User: The target is a GrpB family protein from Chromobacterium.

Target sequence: MAPDLAVAPYTPAWPQRFHAERRRILSALGPLACACRIEHIGSTAVPGLAAKPVIDIMLGLPKLNDLEPYFPALAAAGFHRQPQMAAAMPDRHYFTQPVLPPRQAHLHAVALDSDFWRDKLAFRDALRADGHLAEHYADLKRRLAVTHGGDRAAYTDAKSGFIASVLAMTAGKPHGKSATR

Starting minibinder: AEEAQKEFVRVSDEYLKDNPDGPHAEAFKKNYRRIAKKFFAAFQAEDEEGMQKLIPEMEANMELAKIYAKQ

Co-folded model of the target and the binder:
């Protein structure tokens, strides 16, 4: 039985790996690249945060239903679609590199300015800006990492709850909000 | 667990395609997505044991599809 991916200490190799993958993806996309945005997301995008050593990449597209022209280019960059996961994610397409485990990167193709796009960036930016939030998230992940197999669903729910709480705190703090209501 | 997941997806998608406005369609879709999200989390984590433990839930959902299709 292959072990679960272990949480590792932060390394600057993670953003270096992201930038290398970003260059490969942009090169493979060619003319399609000008309409896209590519972001480093997830725990490996937060300096100092321990994480499983798998790079999460978010590709923002102008429209999600126009994705089929992108599939060959993403495959050429080493990112292979996992269409069997569509039921879990109606708002995105999921790709892995390589196609089989152990995987080194995940790519999430989403509509630009979708809730997924905004929420993933807001969460990343909140953790980048607040070391106490990042440390709390790391502690949560460490606790959940000792939870065995069948409790993976509870682990997912706990992470989802923390993410939702962080997003609610940032959304409830308007900056420059008009007083002329 | 992957073969069971493929069958789970095939059966669930077929039921929803054939019964888009049936009396159980929304409840079935919700349960289908709940199980699918659990499987995805295990898949993303490369958790073979976690994926295997979801087989009973996937099988139960496929049985619900058969029961609901008779209505």
């Amino acid at each position: 039985m292959a072990p679960d991916l272990a949480v590792a200490p932060y390394t600057p190799a993670w953003p270096q790996r992201f930038h290398a993958e970003r260059r490969r993806i942009l090169s493979a996309l060619g003319p399609l690249a000008c309409a896209c945005r590519i972001e480093h997301i997830g725990s490996t995008a937060v300096p100092g945060l321990a994480a499983k050593p798998v790079i999460d990449i978010m590709l923002g597209l102008p429209k999600l239903n126009d994705l089929e022209p992108y599939f060959p280019a993403l495959a050429a960059a080493g990112f292979h679609r996992q269409p069997q996961m569509a039921a879990a994610m109606p708002d995105r397409h999921y790709f892995t590199q390589p196609v089989l485990p152990p995987r080194q990167a995940h790519l999430h193709a989403v509509a630009l300015d979708s809730d997924f796009w905004r929420d993933k960036l807001a969460f990343r930016d909140a953790l980048r800006a607040d070391g106490h939030l990042a440390e709390h998230y790391a502690d949560l992940k460490r606790r959940l990492a000792v939870t065995h197999g069948g409790d993976r669903a509870a682990y997912t729910d706990a992470k989802s709850g923390f993410i939702a709480s962080v997003l609610a705190m940032t959304a409830g703090k308007p900056h420059g909000k008009s007083a002329t209501r | 667990a992957e073969e069971a997941q493929k069958e789970f997806v095939r059966v669930s998608d077929e039921y929803l395609k054939d019964n888009p406005d049936g009396p159980h369609a929304e409840a079935f879709k919700k349960n289908y997505r709940r199980i699918a999200k659990k499987f995805f989390a295990a898949f993303q984590a490369e958790d073979e044991e976690g994926m295997q433990k979801l087989i009973p839930e996937m099988e139960a959902n496929m049985e619900l599809a058969k029961i609901y299709a008779k209505q």

Model: All the structures and binding effects discussed here come from computation, not measurement.

User: The first mutant changes binder Lys38 to Leu and Phe43 to Ile, both in helix 2. Lys38 has no steady target contact, while Phe43 rests against target Gln82, Met85, Tyr94 and Arg103. Would these edits make the binder better?

Model: Probably not; it looks far worse, so the starting design remains the current lead. No reliable bound arrangement emerges. The shorter, branched isoleucine may fail to cover the surface the ring spans, though this pair cannot separate the two edits.

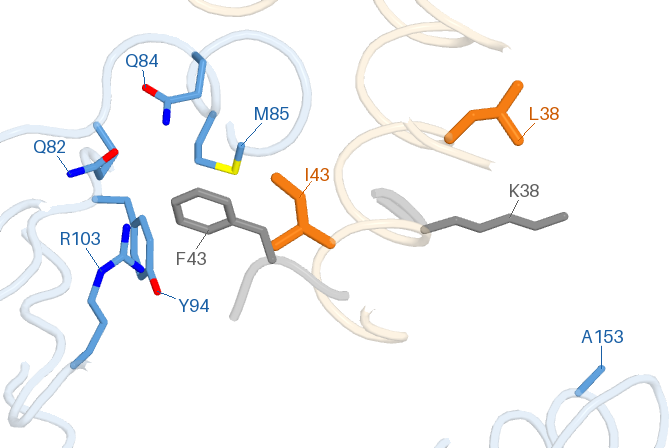
Binder Phe43 to Ile and Lys38 to Leu near target Gln82, Met85, Tyr94 and Arg103, with old side chains gray, new ones orange and target residues blue. These views use one predicted model apiece and draw its polar contacts as dashes; the text goes by what most predictions agree on, which may be fewer bonds.

User: Binder Glu46, in a loop, touches target Leu5, Pro101 and Pro102 and hydrogen-bonds to the backbone of Arg103. Does Glu46 to Ala give the target a stronger partner than the current lead?

Model: No, a weaker one is predicted, and Glu46 stays. The mutant cannot be placed on the target with confidence, plausibly because a methyl group can neither accept that hydrogen bond nor reach as far.

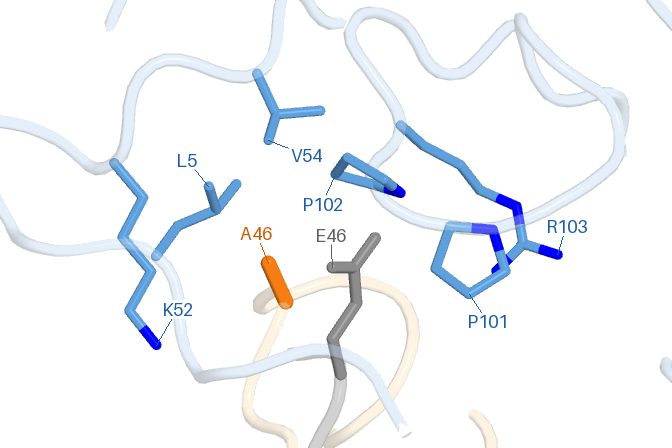
Binder Glu46 to Ala, with target Leu5, Pro101, Pro102 and Arg103.

User: Hypothetically, would Phe43 to Met alone, replacing the binder ring that meets target Gln82, Met85, Tyr94 and Arg103, make binding worse or better?

Model: Far worse, by prediction, so the edit is dropped. No convincing complex forms. Methionine is hydrophobic too, which suggests that this site needs the breadth and rigidity of a ring.

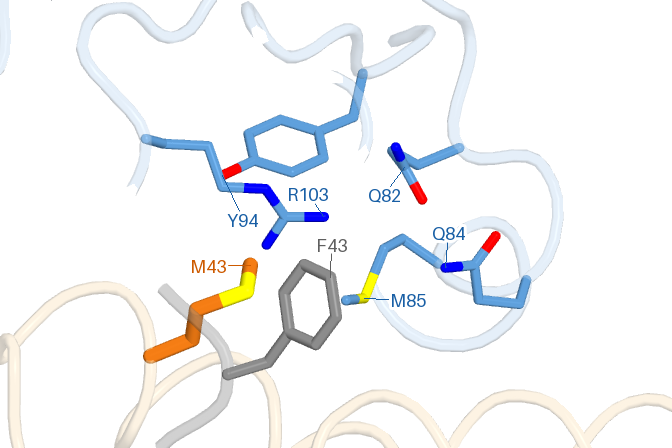
Binder Phe43 to Met, with target Gln82, Met85, Tyr94 and Arg103.

User: Binder Ala42, in helix 2, has no lasting contact with the target. Is Ala42 to Val an upgrade or a downgrade?

Model: A predicted upgrade, and it becomes the current lead. Valine just grazes target Arg152. Its extra bulk may fill a little space at the edge of the interface, but so light a contact hardly explains the gain.

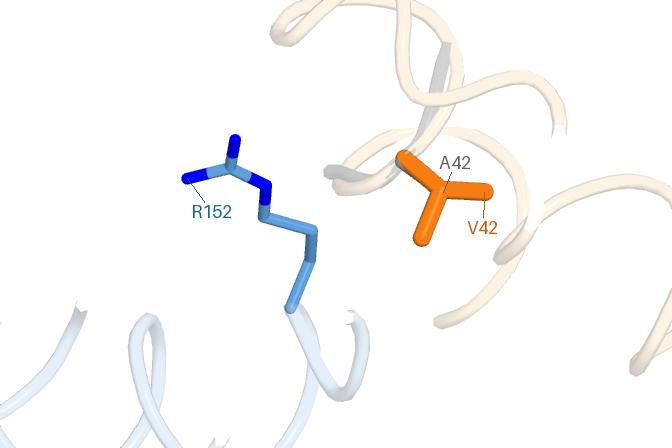
Binder Ala42 to Val, with target Arg152.

User: Binder Asp47, in a loop, forms a salt bridge with target Arg152. Would Asp47 to Gln improve the binder?

Model: Probably not; it looks about the same, and Asp47 is kept. Glutamine lies against Arg152 without the charge pairing, while binder Val9 gains packing with target Gln84, and binder Glu46 with target Arg103. These may offset the lost bridge, or the bridge may be worth little.

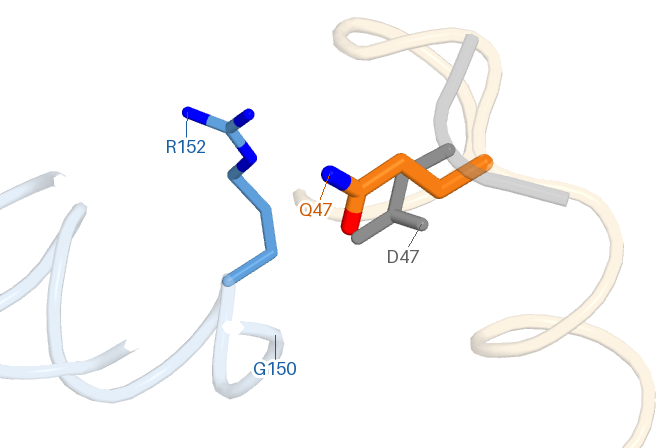
Binder Asp47 to Gln, with target Gly150 and Arg152.

User: Binder Ala41, in helix 2, has no steady contact, while Glu46 touches target Pro101 and hydrogen-bonds to the Arg103 backbone. Do Ala41 to Leu and Glu46 to Phe give the target a stronger partner?

Model: No, a much weaker one is expected, and neither edit is kept. Its placement on the target is uncertain. Phenylalanine's side chain cannot make the hydrogen bond, which fits the alanine result at 46, although Leu41 may contribute.

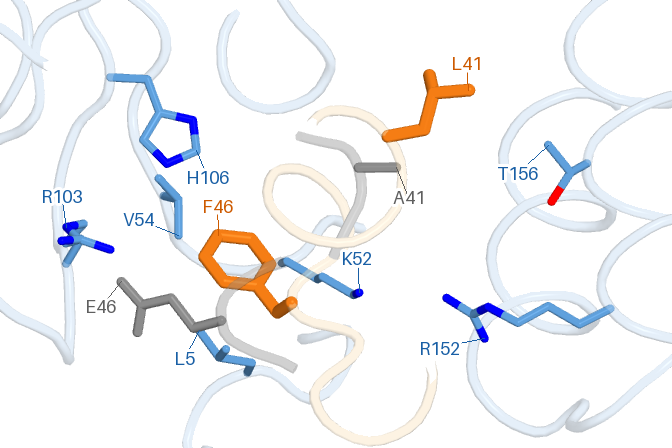
Binder Glu46 to Phe and Ala41 to Leu, with target Leu5, Arg103, His106 and Arg152.

User: Binder Phe39, in helix 2, leans on target Met85. Would Phe39 to Pro make binding worse or better?

Model: Much worse in the prediction, so Phe39 stays. No dependable binding mode appears. Proline removes the ring and lacks the backbone hydrogen a helix needs, so it may distort the helix bearing most of the interface.

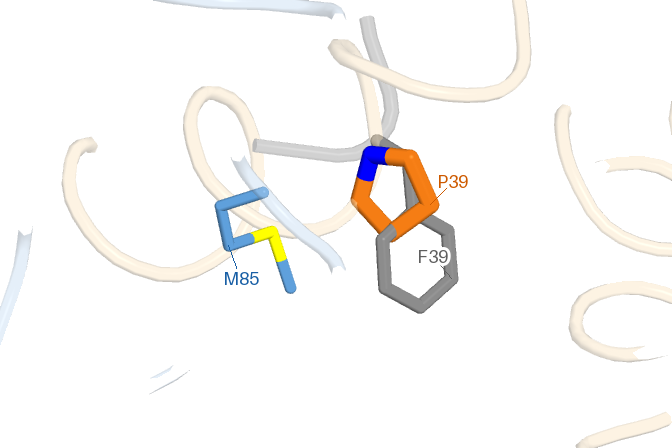
Binder Phe39 to Pro, laid onto the earlier design's pose, with target Met85.

User: Binder Phe40, in helix 2, contacts target Met85, Ala88, Met89 and Tyr94, while Ala41 has no regular partner. Is Phe40 to Leu with Ala41 to Tyr an upgrade or a downgrade?

Model: A computed upgrade, and both edits enter the current lead. Leu40 keeps those contacts except Tyr94, and Tyr41 brushes target Arg152. Binder Gln44 now packs against target Tyr94 and hydrogen-bonds to it, while binder Asp47 comes near the like charge of target Asp4. The new hydrogen bond may help, but neither edit can take the credit alone.

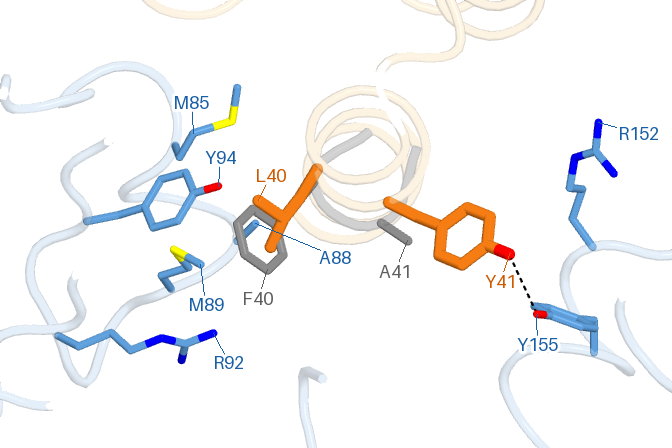
Binder Phe40 to Leu and Ala41 to Tyr, with target Met85, Ala88, Met89, Tyr94 and Arg152.

User: Binder Tyr41 brushes target Arg152, and Glu46 meets target Leu5, Pro101, Pro102 and the Arg103 backbone. Would Tyr41 to Phe with Glu46 to Asp make the binder better?

Model: Probably not; it looks worse, and the current lead stands. Phe41 still skims Arg152. Asp46 keeps the backbone hydrogen bond and adds a salt bridge to Arg103, but loses the leucine and proline contacts. Glutamate's extra reach may matter more than the bridge, though the loss of the tyrosine hydroxyl could also count.

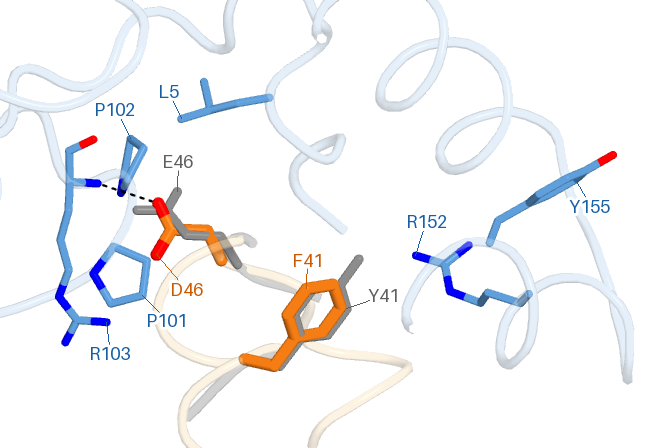
Binder Glu46 to Asp and Tyr41 to Phe, with target Leu5, Pro101, Pro102, Arg103 and Arg152.

User: Binder Gln5, in helix 1, lies against target Gln84 and hydrogen-bonds to its backbone. Does Gln5 to Phe give the target a stronger partner?

Model: No, a weaker one as modelled, so this mutant is set aside. Phe5 touches target Gln84 and Met85, and binder Asp47 gains a salt bridge with target Arg152. In this setting, those contacts apparently do not repay the lost hydrogen bond.

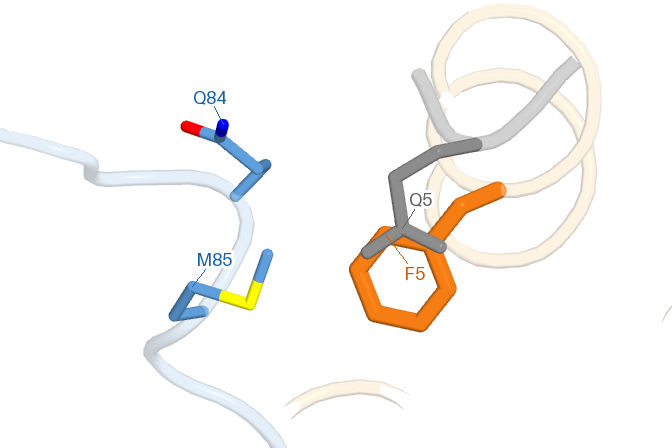
Binder Gln5 to Phe, with target Gln84 and Met85.

User: Binder Tyr41 grazes target Arg152, while Gln44, also in helix 2, touches target His106 and Tyr94 and hydrogen-bonds to the latter. Would Tyr41 to Arg with Gln44 to Met make binding worse or better?

Model: Far worse, by computation, and both are discarded. The binder finds no well-defined position. Arg41 might repel target Arg152, and methionine gives up glutamine's polar amide; either could be responsible.

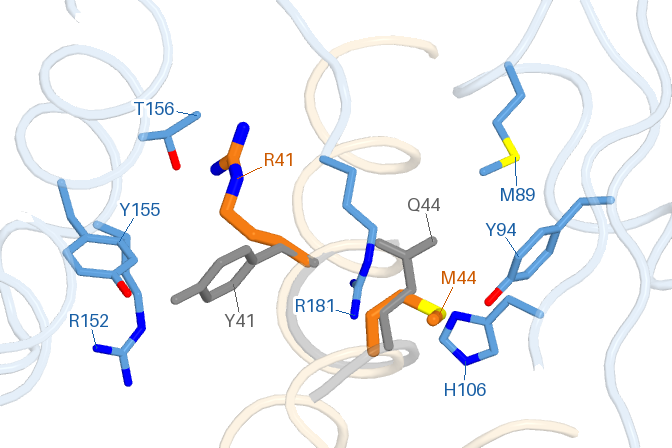
Binder Gln44 to Met and Tyr41 to Arg, laid onto the earlier design's pose, with target Tyr94, His106 and Arg152.

User: Binder Gln5 hydrogen-bonds to target Gln84, Leu40 touches target Met85, Ala88 and Met89, and Asn61, in helix 3, has no steady contact. Is combining Gln5 to Phe, Leu40 to Phe and Asn61 to Gln an upgrade or a downgrade?

Model: An upgrade in the prediction, and all three pass into the current lead. Phe5 meets target Gln84 and Met85, Phe40 meets target Met85, Met89 and Tyr94, and Gln61 finds no steady partner. Binder Lys6 gains contact with target Gln84, while binder Gln44 loses its hydrogen bond and close packing. Since Phe5 alone scores worse, its value seems to depend on context. Perhaps the two rings enclose Met85 together, though Gln61 may play a part.

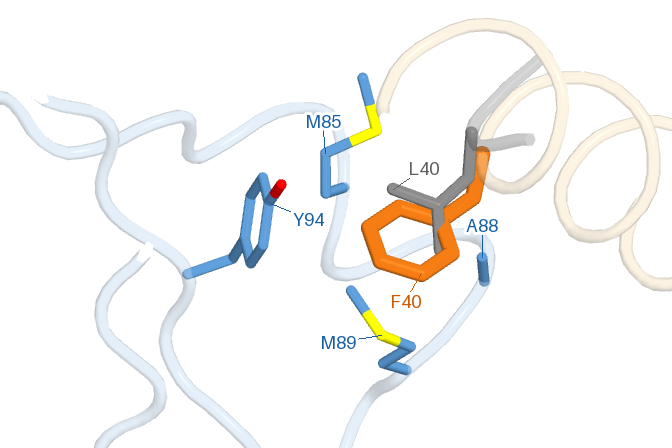
Binder Leu40 to Phe, with target Met85, Ala88, Met89 and Tyr94.

User: In binder helix 2, Tyr32 touches target Ala87 and Lys37 touches target Ala88. Binder Glu46 meets target Pro101, Pro102 and the Arg103 backbone. Would Tyr32 to Met, Lys37 to Tyr and Glu46 to Val make the binder better?

Model: Probably not; it looks far worse, and none is kept. There is no trustworthy complex to inspect. Valine lacks glutamate's reach and hydrogen-bonding group, consistent with the earlier losses at 46, but the other edits may also disturb the fit over the two alanines.

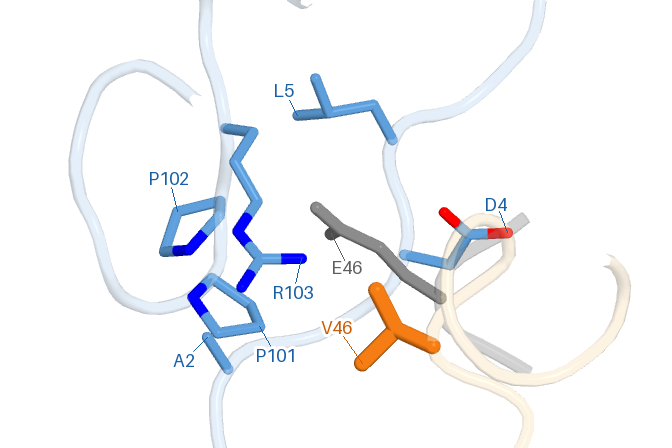
Binder Glu46 to Val, with target Leu5, Pro101, Pro102 and Arg103.

User: Binder Phe5 covers target Gln84 and Met85, while Lys53, in helix 3, has no lasting target contact. Do Phe5 to Gln and Lys53 to Tyr give the target a stronger partner?

Model: No, a far weaker one is predicted, so the current lead holds. How it would dock is unclear. Losing the ring may hurt, but earlier leads manage with Gln5, so replacing Lys53 may matter in a way the contacts do not show.

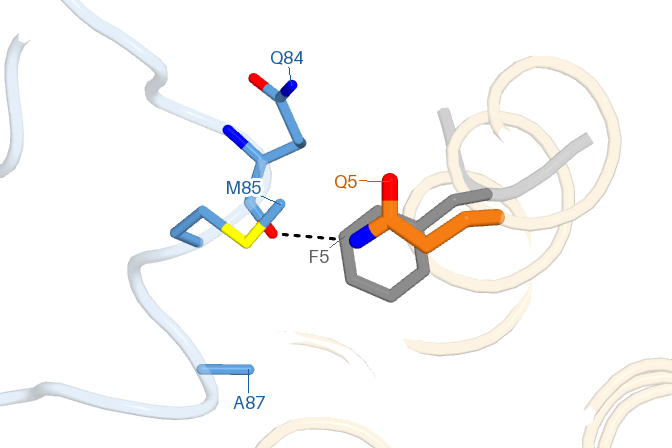
Binder Phe5 to Gln, with target Gln84, Met85 and Ala87.

User: Binder Gly22 sits in a loop away from the target. Would Gly22 to Ala make binding worse or better?

Model: Neither; predicted binding is about the same, and Gly22 stays. Alanine makes no steady contact either, and the loop seems to tolerate the added methyl group.

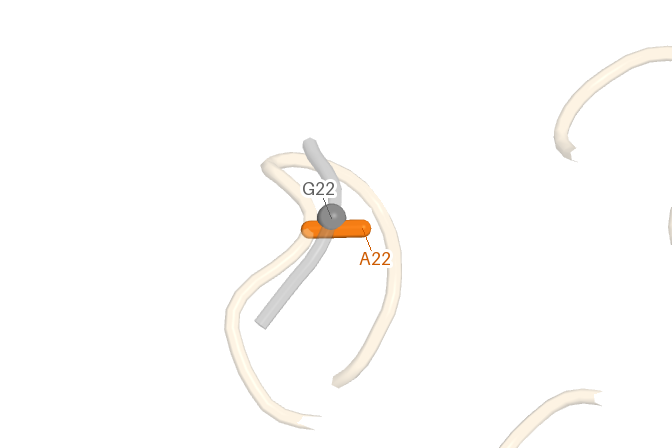
Binder Gly22 to Ala, with no target residue close enough to draw.

User: With binder Phe5 against target Gln84 and Met85, and Lys53 lacking a target partner, is Phe5 to Arg plus Lys53 to Ser an upgrade or a downgrade?

Model: A large predicted downgrade, and neither is adopted. No credible bound position emerges. A charged arginine may suit Met85 poorly, but this mutant and the Phe5 to Gln mutant both replace Lys53, so the two positions cannot be untangled.

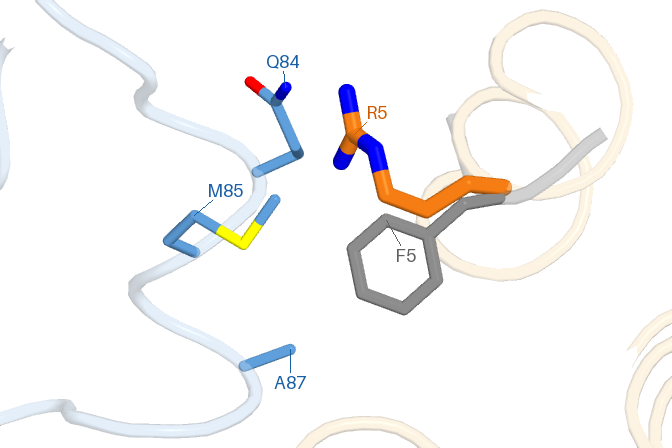
Binder Phe5 to Arg, laid onto the earlier design's pose, with target Gln84, Met85 and Ala87.

User: Binder Gln44 now only skims target Tyr94 and His106, and Glu63, in helix 3, has no steady contact. Would Gln44 to Glu with Glu63 to Lys make the binder better?

Model: Probably, yes, and this becomes the current lead. In the model, Glu44 settles against target His106 but also nears the like charge of target Asp56, while Lys63 has no steady partner. The histidine contact may help, or Lys63 may act through the binder's own charge balance; the contacts do not settle it.

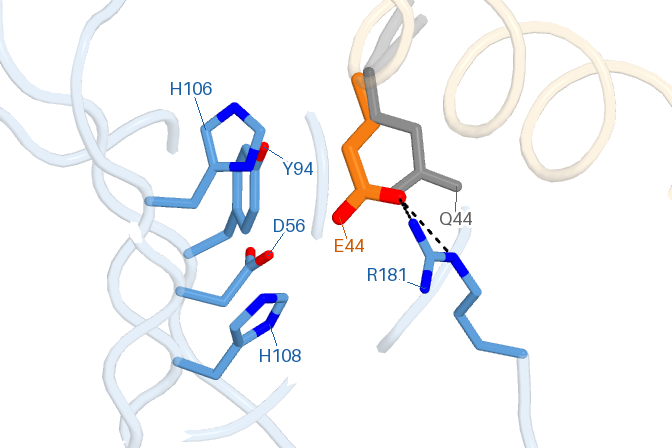
Binder Gln44 to Glu, with target Asp56, Tyr94, His106 and His108.

User: Which design is best overall?

Model: That last mutant, which is predicted to bind far better than the start, with a confidently modelled interface. It carries Gln5 to Phe, Ala41 to Tyr, Ala42 to Val, Gln44 to Glu, Asn61 to Gln and Glu63 to Lys.

Final sequence: AEEAFKEFVRVSDEYLKDNPDGPHAEAFKKNYRRIAKKFFYVFEAEDEEGMQKLIPEMEAQMKLAKIYAKQ

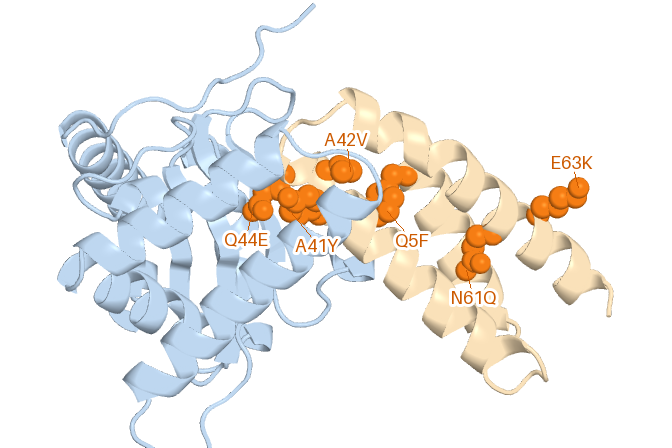
The whole final complex, with the target pale blue, the binder pale orange and side chains that differ from the start as orange spheres.

User: What does this target want from a binder?

Model: The predictions favor aromatic packing around target Met85, supplied by binder Phe5, Phe39, Phe40 and Phe43, with the last two reaching target Tyr94. The case for a ring is clearest at 43. Position 40 also accommodates leucine, and Phe5 is favored only alongside other edits. Binder Tyr32, Ala36 and Lys37 cover target Ala87 and Ala88, while binder Arg33 hydrogen-bonds to the nearby target backbone.

They also favor glutamate at binder position 46, long enough to touch target Pro101 and Pro102 while hydrogen-bonding to the Arg103 backbone. On the binder, valine beats alanine at 42, whereas Tyr41 and Glu44 are supported only as parts of pairs.

They argue against nonaromatic replacements at 43, shorter or nonpolar residues at 46, proline within helix 2, and Arg41 combined with Met44. Replacing Phe5 and Lys53 together is also best avoided.